# Side-chain swaps in a minibinder for a homing endonuclease associated repeat protein

The binder covered a broad stretch of helices and loops, mixing nonpolar side chains with arginines and lysines, on a homing endonuclease associated repeat-containing protein from Alicyclobacillus contaminans. All structures here were modelled and all binding outcomes predicted, with nothing measured.

Target sequence: MPKQVNRERLEASLAALREFAEKIGHWPSIREWNAYAKDHDAMAAVTITRRMRMKWTEVGKQLGFETPTEQDCINALREAAAVYPGLSVGDYEKWRANHPDRPNANAMLLMFGTWNAAKEKAGISLQAPHVHVISDEDMIRALKLCAEACGPSFGMRQYREWKMAHPEHPSLAAICMRFGTWNAAKQRAGLTVSPHGGARKRKNRRKNTGK

Starting binder, 94 residues: MEILDAAVIEDPDEEGMAYLAIFARGIEDPEEVEEELEEYLKEVFDEEVEVRVIFNEDYYGEGSYLIEVLIKIEEEDYDKLLDESVEFLESYDS

The two are predicted to dock like this:
């Protein structure tokens, strides 16, 4: 009896998923589906992919929804590049917020391998490949700019949110790994630090590939 | 997938809040990884967990992703958080 109930729930979830995809006009992202499923007592995307033993995009194909073609990706890149010259991944996703039916940046990466390869295929201008060590000065500059926007006592969450709106600046992770702790990073930038969690040491553990 | 680097950092402004950062390469479906790691860690720690998987080339170059985990746990569990997350991701069939 539980196996039959679970099969019936999967079938109902797939029917709801098909209906939802038809309503919104595109194959939903995992996040879009999970938000809908939560409110409609349907299986989360990860449960669906595990039960069907296939990736989320393959579920879409099986339900009759098309995946992006190479030409679809090229067209989207060209359209976004008309708005954002030198089109970064962040620029593309910002543009795509108003074009949700267009392929996401991950589709570009899977299709073409790298962001610059995708841009090259689309014939749009390349930024020089960013292969350099992010300097301490780059990180300190970002912290100071965040302080100007948020006040000098901003925390990790505020930087993380600020950085999402300013994709040209280093990640929170990069800064914390470089300076060891959040407070150490802010001290290097000459900013106010929290008196409660000051110089707490992080544990830094690097794992080998293939473990 | 390939784990490039990982660290757990305590948030000094939120008591007990840990920020785990993992840089990885070879992620085929970042939203799937995001959801599966989140569900796994919620089960392991019995805590609310926020996981984000973000395309990020600023530190480890082309094709890399940043995996961020925010979770409220005691400092004695930071090694467990790191180990459980990295082992999950290394065994992940992506």
């Amino acid at each position: 009896m539980p196996k039959q109930v679970n099969r019936e729930r999967l079938e109902a979830s797939l029917a709801a998923l098909r209906e939802f995809a038809e309503k919104i006009g595109h194959w939903p992202s995992i996040r879009e589906w999970n938000a809908y499923a939560k409110d409609h007592d349907a299986m989360a995307a990860v449960t669906i992919t595990r039960r069907m033993r296939m990736k989320w995009t393959e579920v879409g194909k099986q339900l009759g929804f098309e995946t992006p073609t190479e030409q679809d990706c090229i067209n989207a890149l060209r359209e976004a590049a008309a708005v954002y010259p030198g089109l970064s991944v962040g620029d593309y996703e910002k543009w795509r917020a108003n074009h949700p039916d267009r392929p996401n940046a991950n589709a570009m990466l899977l299709m073409f391998g790298t962001w610059n390869a995708a841009k090259e295929k689309a014939g749009i201008s390349l930024q020089a490949p960013h292969v350099h060590v992010i300097s301490d000065e780059d990180m300190i500059r970002a912290l100071k700019l965040c302080a100007e926007a948020c006040g000098p006592s901003f925390g990790m969450r505020q930087y993380r949110e600020w950085k999402m709106a300013h994709p040209e600046h280093p990640s929170l992770a990069a800064i914390c790994m470089r300076f060891g702790t959040w407070n150490a990073a802010k001290q290097r930038a000459g900013l106010t630090v929290s008196p409660h969690g000051g110089a707490r040491k992080r544990k830094n553990r690097r794992k080998n590939t293939g473990k | 997938m390939e784990i490039l680097d990982a660290a757990v950092i305590e948030d000094p402004d939120e008591e007990g809040m840990a920020y785990l950062a993992i840089f990885a390469r070879g992620i085929e479906d970042p939203e799937e990884v995001e959801e599966e790691l989140e569900e796994y860690l919620k089960e392991v720690f019995d805590e609310e967990v926020e996981v984000r998987v973000i395309f990020n080339e600023d530190y480890y170059g082309e094709g890399s992703y940043l995996i961020e985990v925010l979770i409220k746990i005691e400092e004695e569990d930071y090694d467990k958080l790191l180990d459980e997350s990295v082992e999950f991701l290394e065994s992940y069939d992506s």

At each step, a script made one or more swaps in the working design, the best binder up to that point.

## Step 1: Position 19

The variant with Y to H at position 19 was expected to bind more weakly than the working design and was dropped. From the binder's second strand, tyrosine had rested against target M156, L172 and A173 and hydrogen-bonded to the A173 backbone. Histidine kept only M156, probably being too short to span the patch.

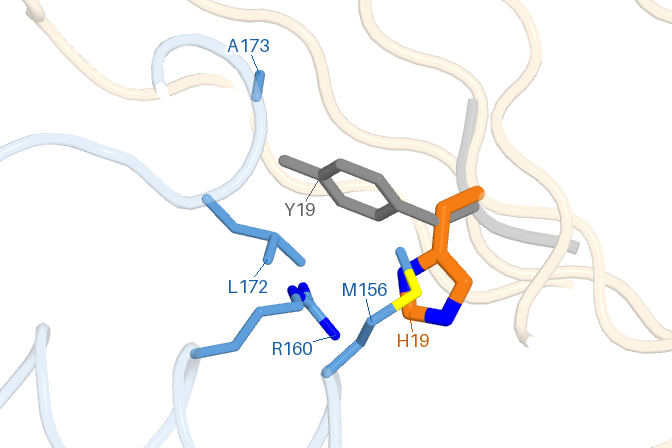
Y to H at position 19 beside target M156, R160, L172 and A173, with the old side chain gray, the new one orange and the target's residues blue. In every panel, a dashed line is a polar contact in that particular model; only those that persist from model to model count as bonds in the text.

## Step 2: Positions 10, 23 and 30

With E to R at position 10, F to M at 23 and P to K at 30, the predicted grip neither tightened nor loosened, so the working design stayed. The binder adopted a different pose, giving up contacts from position 10 to target R200, from 23 to target A173 and M177, and from 30 to target N106. The methionine met target H130 instead. These contacts did not explain the tie.

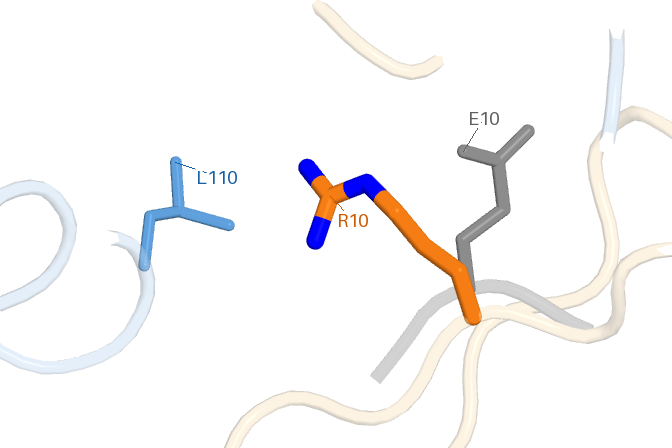
E to R at position 10 near target L110, with the old binder laid onto the new pose.

## Step 3: Position 28

According to the prediction, E to G at position 28 bound better, and it entered the working design. This loop glutamate had formed a salt bridge with target K55, a backbone hydrogen bond to target N106 and a contact with target L110. Glycine only grazed L110, and binder Y65 also lost its bond to N106. The contacts did not account for the gain, though glycine's flexibility may have let the loop settle more comfortably.

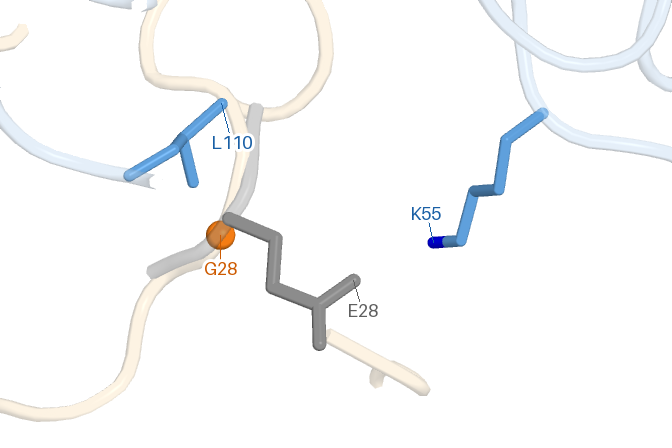
E to G at position 28, with target K55 and L110.

## Step 4: Positions 4, 78 and 92

After L to S at position 4, Y to I at 78 and Y to Q at 92, predicted affinity came out far behind, and the swaps were discarded. Only Y78, in the binder's second helix, had made a firm contact, against target K201, and isoleucine lost it. The pose shifted, parting binder E14 from target R157 and binder A21 from target A173. No single swap could be blamed.

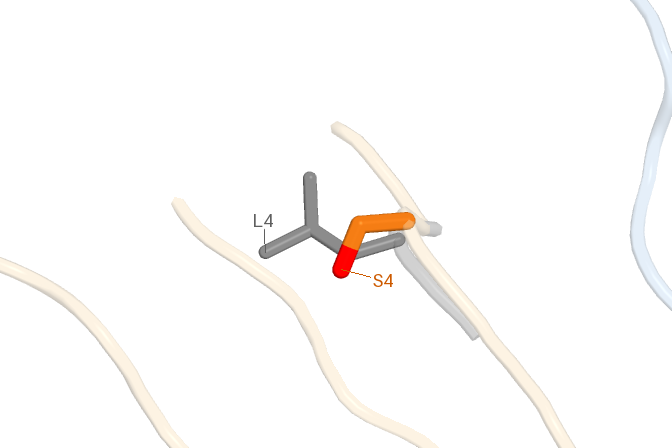
L to S at position 4, with the old binder laid onto the new pose and no target residue close enough to draw.

## Step 5: Positions 12, 32 and 60

Swapping in P to L at position 12, E to M at 32 and Y to E at 60 severely impaired modelled binding, so none was kept. The loop proline had nestled against target W182 and N183, its backbone bonded to target S194, whereas leucine made only glancing contact in a shifted pose. Methionine found nonpolar contacts around target I30 and V46 but lost the glutamate's bond to the target W56 backbone. Position 60 hardly touched the target either way.

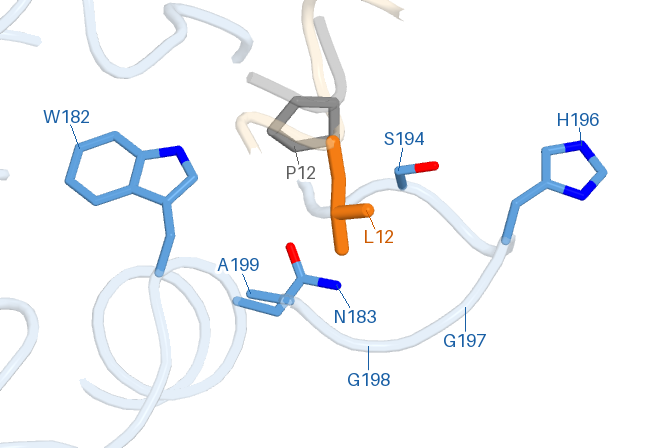
P to L at position 12, with target W182, N183 and S194.

## Step 6: Position 11

The variant with D to K at position 11 was expected to bind far more weakly and was rejected. The loop aspartate had lain against target M156. With lysine, the binder could not be placed reliably, so its new contacts were unknown. A long, positive side chain plausibly suited this spot poorly, with target R157 next along the chain.

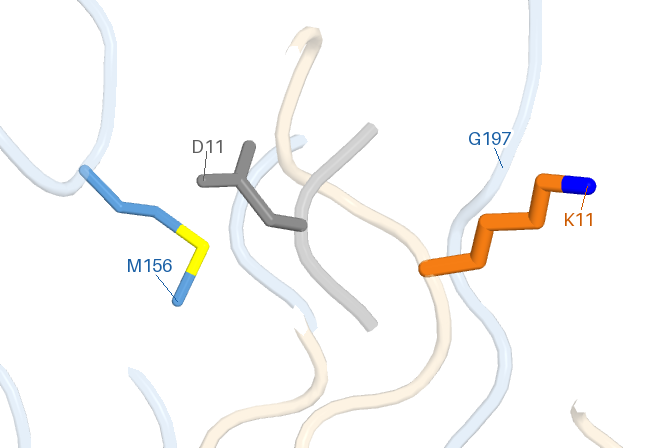
D to K at position 11 near target M156 and G197, with the variant laid onto the earlier design's pose.

## Step 7: Positions 5, 9 and 30

With D to E at position 5, I to F at 9 and P to I at 30, the predicted grip tightened, and all three joined the working design. On the first strand, isoleucine had touched target M156 and C176, while the broader phenylalanine covered C176, M177 and G180. Binder I30 added a backbone hydrogen bond to target N106, fitting for a residue with the amide hydrogen that proline lacks. Position 5 stayed on target M177 but lost its salt bridge to target R202.

Nearby, binder D11 gained a bond to the target M156 backbone, and binder D13 engaged target W182 and K186. The credit belonged to the three swaps together.

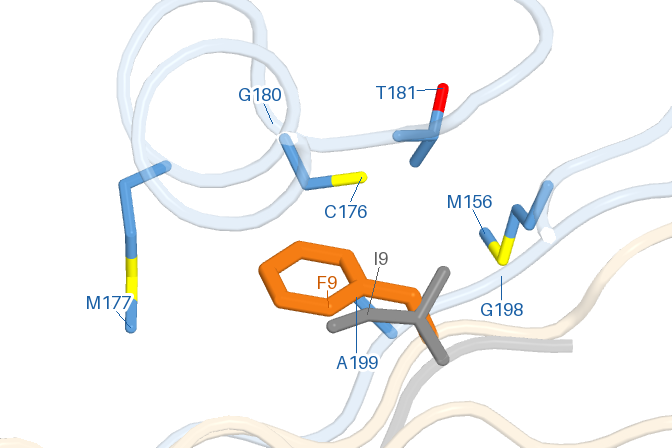
I to F at position 9, with target M156, C176, M177 and G180.

## Step 8: Position 50

According to the prediction, E to T at position 50 bound worse, and it was set aside. From the third strand, glutamate had formed salt bridges with target R157 and R160. Short, neutral threonine made no lasting contact, suggesting that these arginines called for negative charge with enough reach.

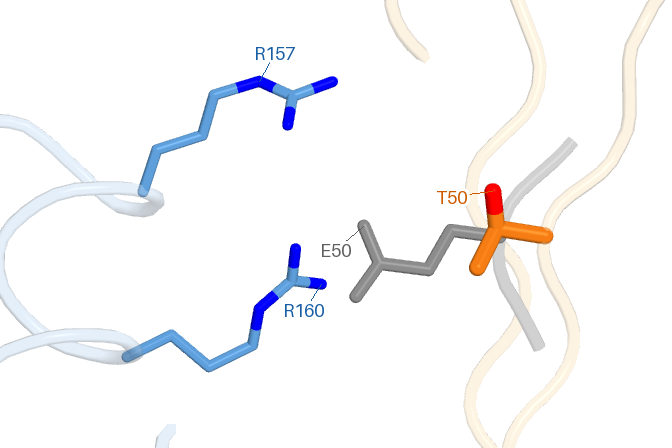
E to T at position 50, with target R157 and R160.

## Step 9: Position 82

For L to F at position 82, predicted affinity came out about even, and leucine stayed. It had made no persistent contact from the second helix, while phenylalanine leaned on target R205 and R206. These lay in a highly charged, probably flexible tail, where added packing may have been worth little.

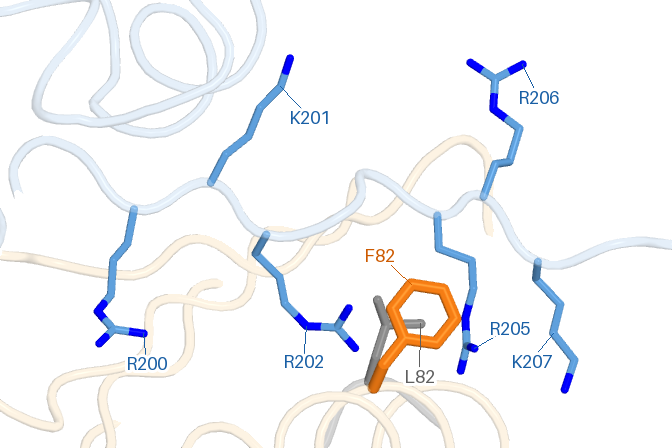
L to F at position 82, with target R205, R206 and neighbouring residues.

## Step 10: Positions 5, 9 and 28

Swapping in E to D at position 5, F to I at 9 and G to E at 28 impaired modelled binding, and the working design was unchanged. Aspartate regained the salt bridge to target R202, and glutamate the backbone bond to target N106. However, isoleucine held only target C176, losing M177 and G180, and binder D13 let go of target K186. Binder I30 was still present, so it evidently could not sustain the predicted gains alone.

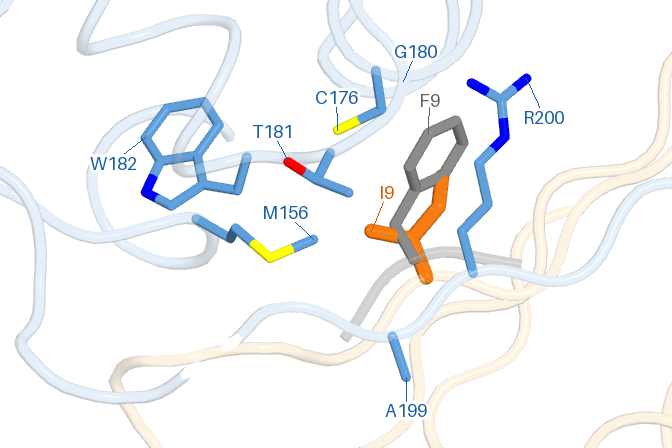
F to I at position 9, with target M156, C176, G180 and W182.

## Step 11: Positions 13, 19 and 34

The variant with D to E at position 13, Y to F at 19 and E to D at 34 was expected to bind far more weakly and was dropped. The longer acid at 13 kept target K186 and S194 but lost its hydrogen bond to target W182. Phenylalanine preserved the tyrosine's packing but had no hydroxyl for the target A173 backbone. Position 34 kept its salt bridge to target R31. The pose shifted, and the lost bonds were plausible causes, though neither was isolated.

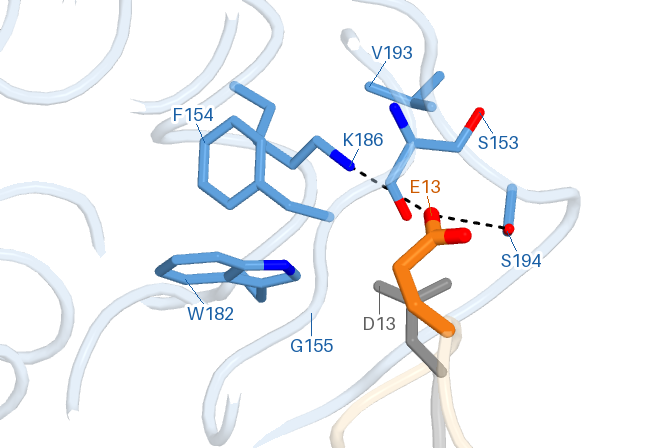
D to E at position 13, with target F154, W182, K186 and S194.

## Step 12: Positions 19, 29 and 31

With Y to S at position 19, D to F at 29 and E to Q at 31, the predicted grip loosened sharply, and none was retained. Serine touched only target M156, much as histidine had. Phenylalanine could not replace the aspartate's hydrogen bond to target N106. In the first helix, glutamine lost the glutamate's bonds to target N104 and the backbone of target I30 and R31. Any of these losses could have contributed.

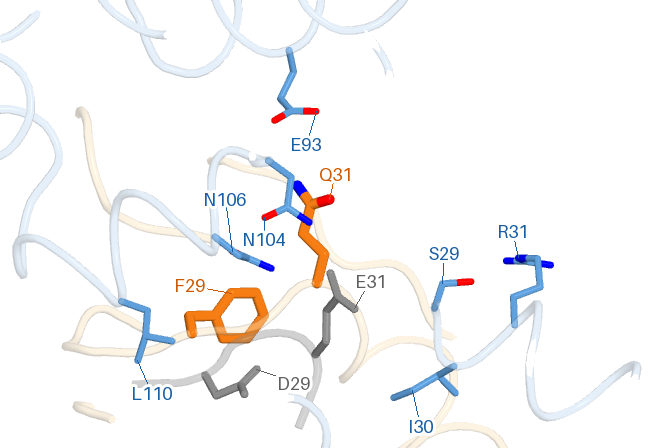
E to Q at position 31 and D to F at position 29, with target I30, R31, N104, N106 and L110.

## Step 13: Positions 4, 7 and 14

According to the prediction, L to I at position 4, A to L at 7 and E to Q at 14 together made no real difference to binding, and they were not adopted. Position 4 stayed clear of the target, and leucine met target M177 as alanine had. Glutamine traded a salt bridge with target R157 for contact with target G155, so that bridge appeared dispensable in this combination.

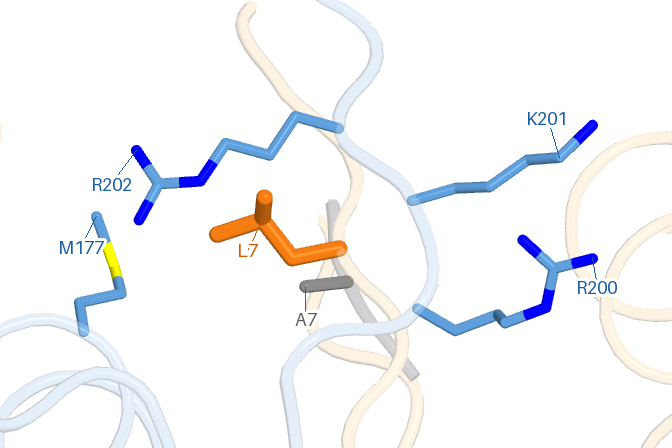
A to L at position 7, with target M177, R200, K201 and R202.

## Step 14: Position 59

For Y to E at position 59, predicted affinity came out roughly level, and tyrosine stayed. Its ring had lain against target A174 and M177. Glutamate instead hydrogen-bonded to target S171, while neighbouring binder D58 lost its own bonds there. This loop seemed able to accept either chemistry.

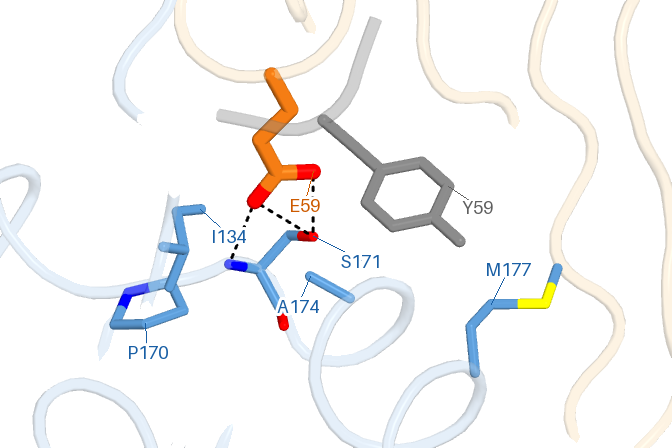
Y to E at position 59, with target I134, S171, A174 and M177.

## Step 15: Position 28

Swapped into the working design, G to D at position 28 impaired modelled binding, so glycine remained. Where glycine had only brushed the surface, aspartate made a salt bridge to target K55 and a backbone bond to target N106. Yet binder D29 lost its bond to N106, and binder P12 its bond to target S194. As with glutamate, an acid here apparently cost more than its own contacts returned.

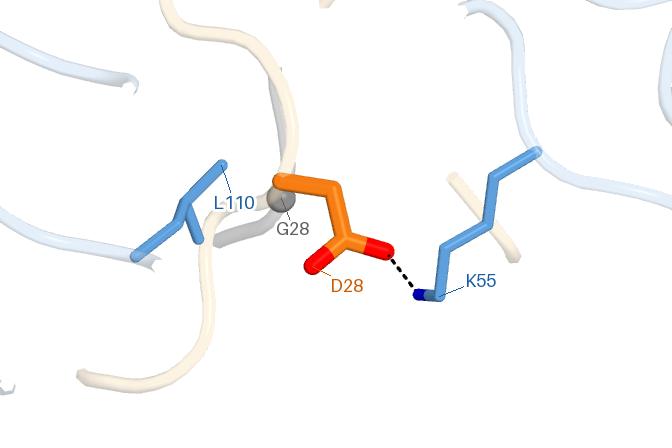
G to D at position 28 near target K55 and L110, with the old binder laid onto the new pose.

## Step 16: Positions 10, 50 and 82

The variant with E to L at position 10, E to Y at 50 and L to Q at 82 was expected to bind more weakly and was discarded. Leucine lost the glutamate's contact with target G198, and position 82 stayed off the target. Tyrosine gave up the salt bridges to target R157 and R160, a likely contributor given the result with threonine.

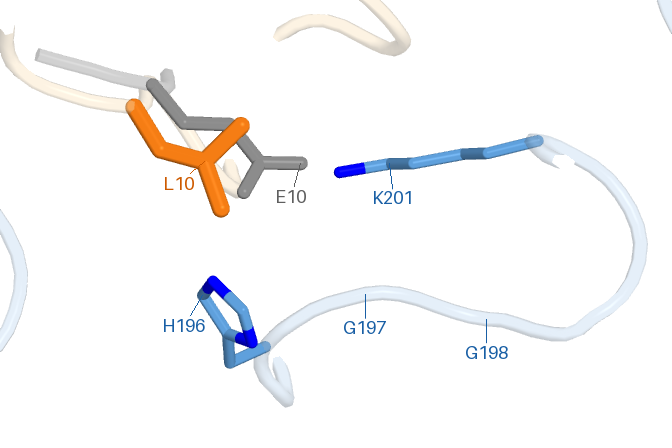
E to L at position 10, with target H196, G197, G198 and K201.

## What the target wants from a binder

The best design came from step 7 and carried D to E at position 5, I to F at 9, E to G at 28 and P to I at 30. It was predicted to bind far better than the start, with a confidently modelled interface.

Final binder: MEILEAAVFEDPDEEGMAYLAIFARGIGDIEEVEEELEEYLKEVFDEEVEVRVIFNEDYYGEGSYLIEVLIKIEEEDYDKLLDESVEFLESYDS

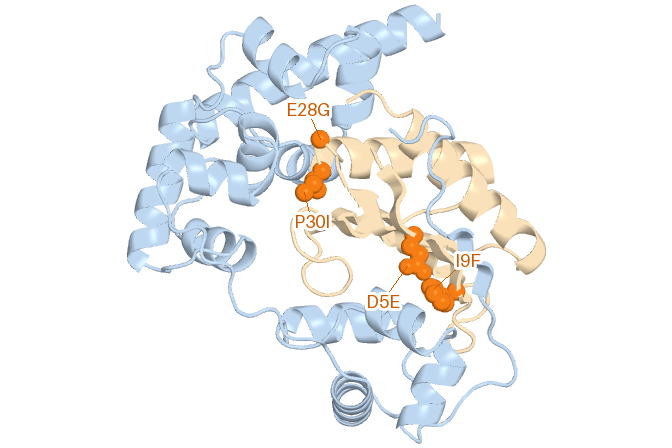
The whole final complex, with the target pale blue, the binder pale orange and the side chains that differ from the start as orange spheres.

The predictions favored covering the target's nonpolar patch from M156 to M177 with aromatic residues. Binder Y19 supplied both packing and a hydroxyl for the target A173 backbone, and every variant replacing it fell behind. Binder F9 extended the cover, although it was never tested alone.

Around that patch, they favored well-placed acids, most clearly binder D11 beside target M156 and binder E50 facing target R157 and R160. Evidence from combined swaps also supported keeping binder P12 and D13 near target W182, and binder D29 and E31 near target N106. Position 28 did best as glycine, while positions 59 and 82 tolerated the single swaps tried.

The changes to avoid, by these predictions, were lysine at binder position 11, a smaller residue at 19, a neutral one at 50 and an acid at 28, even one offering a salt bridge.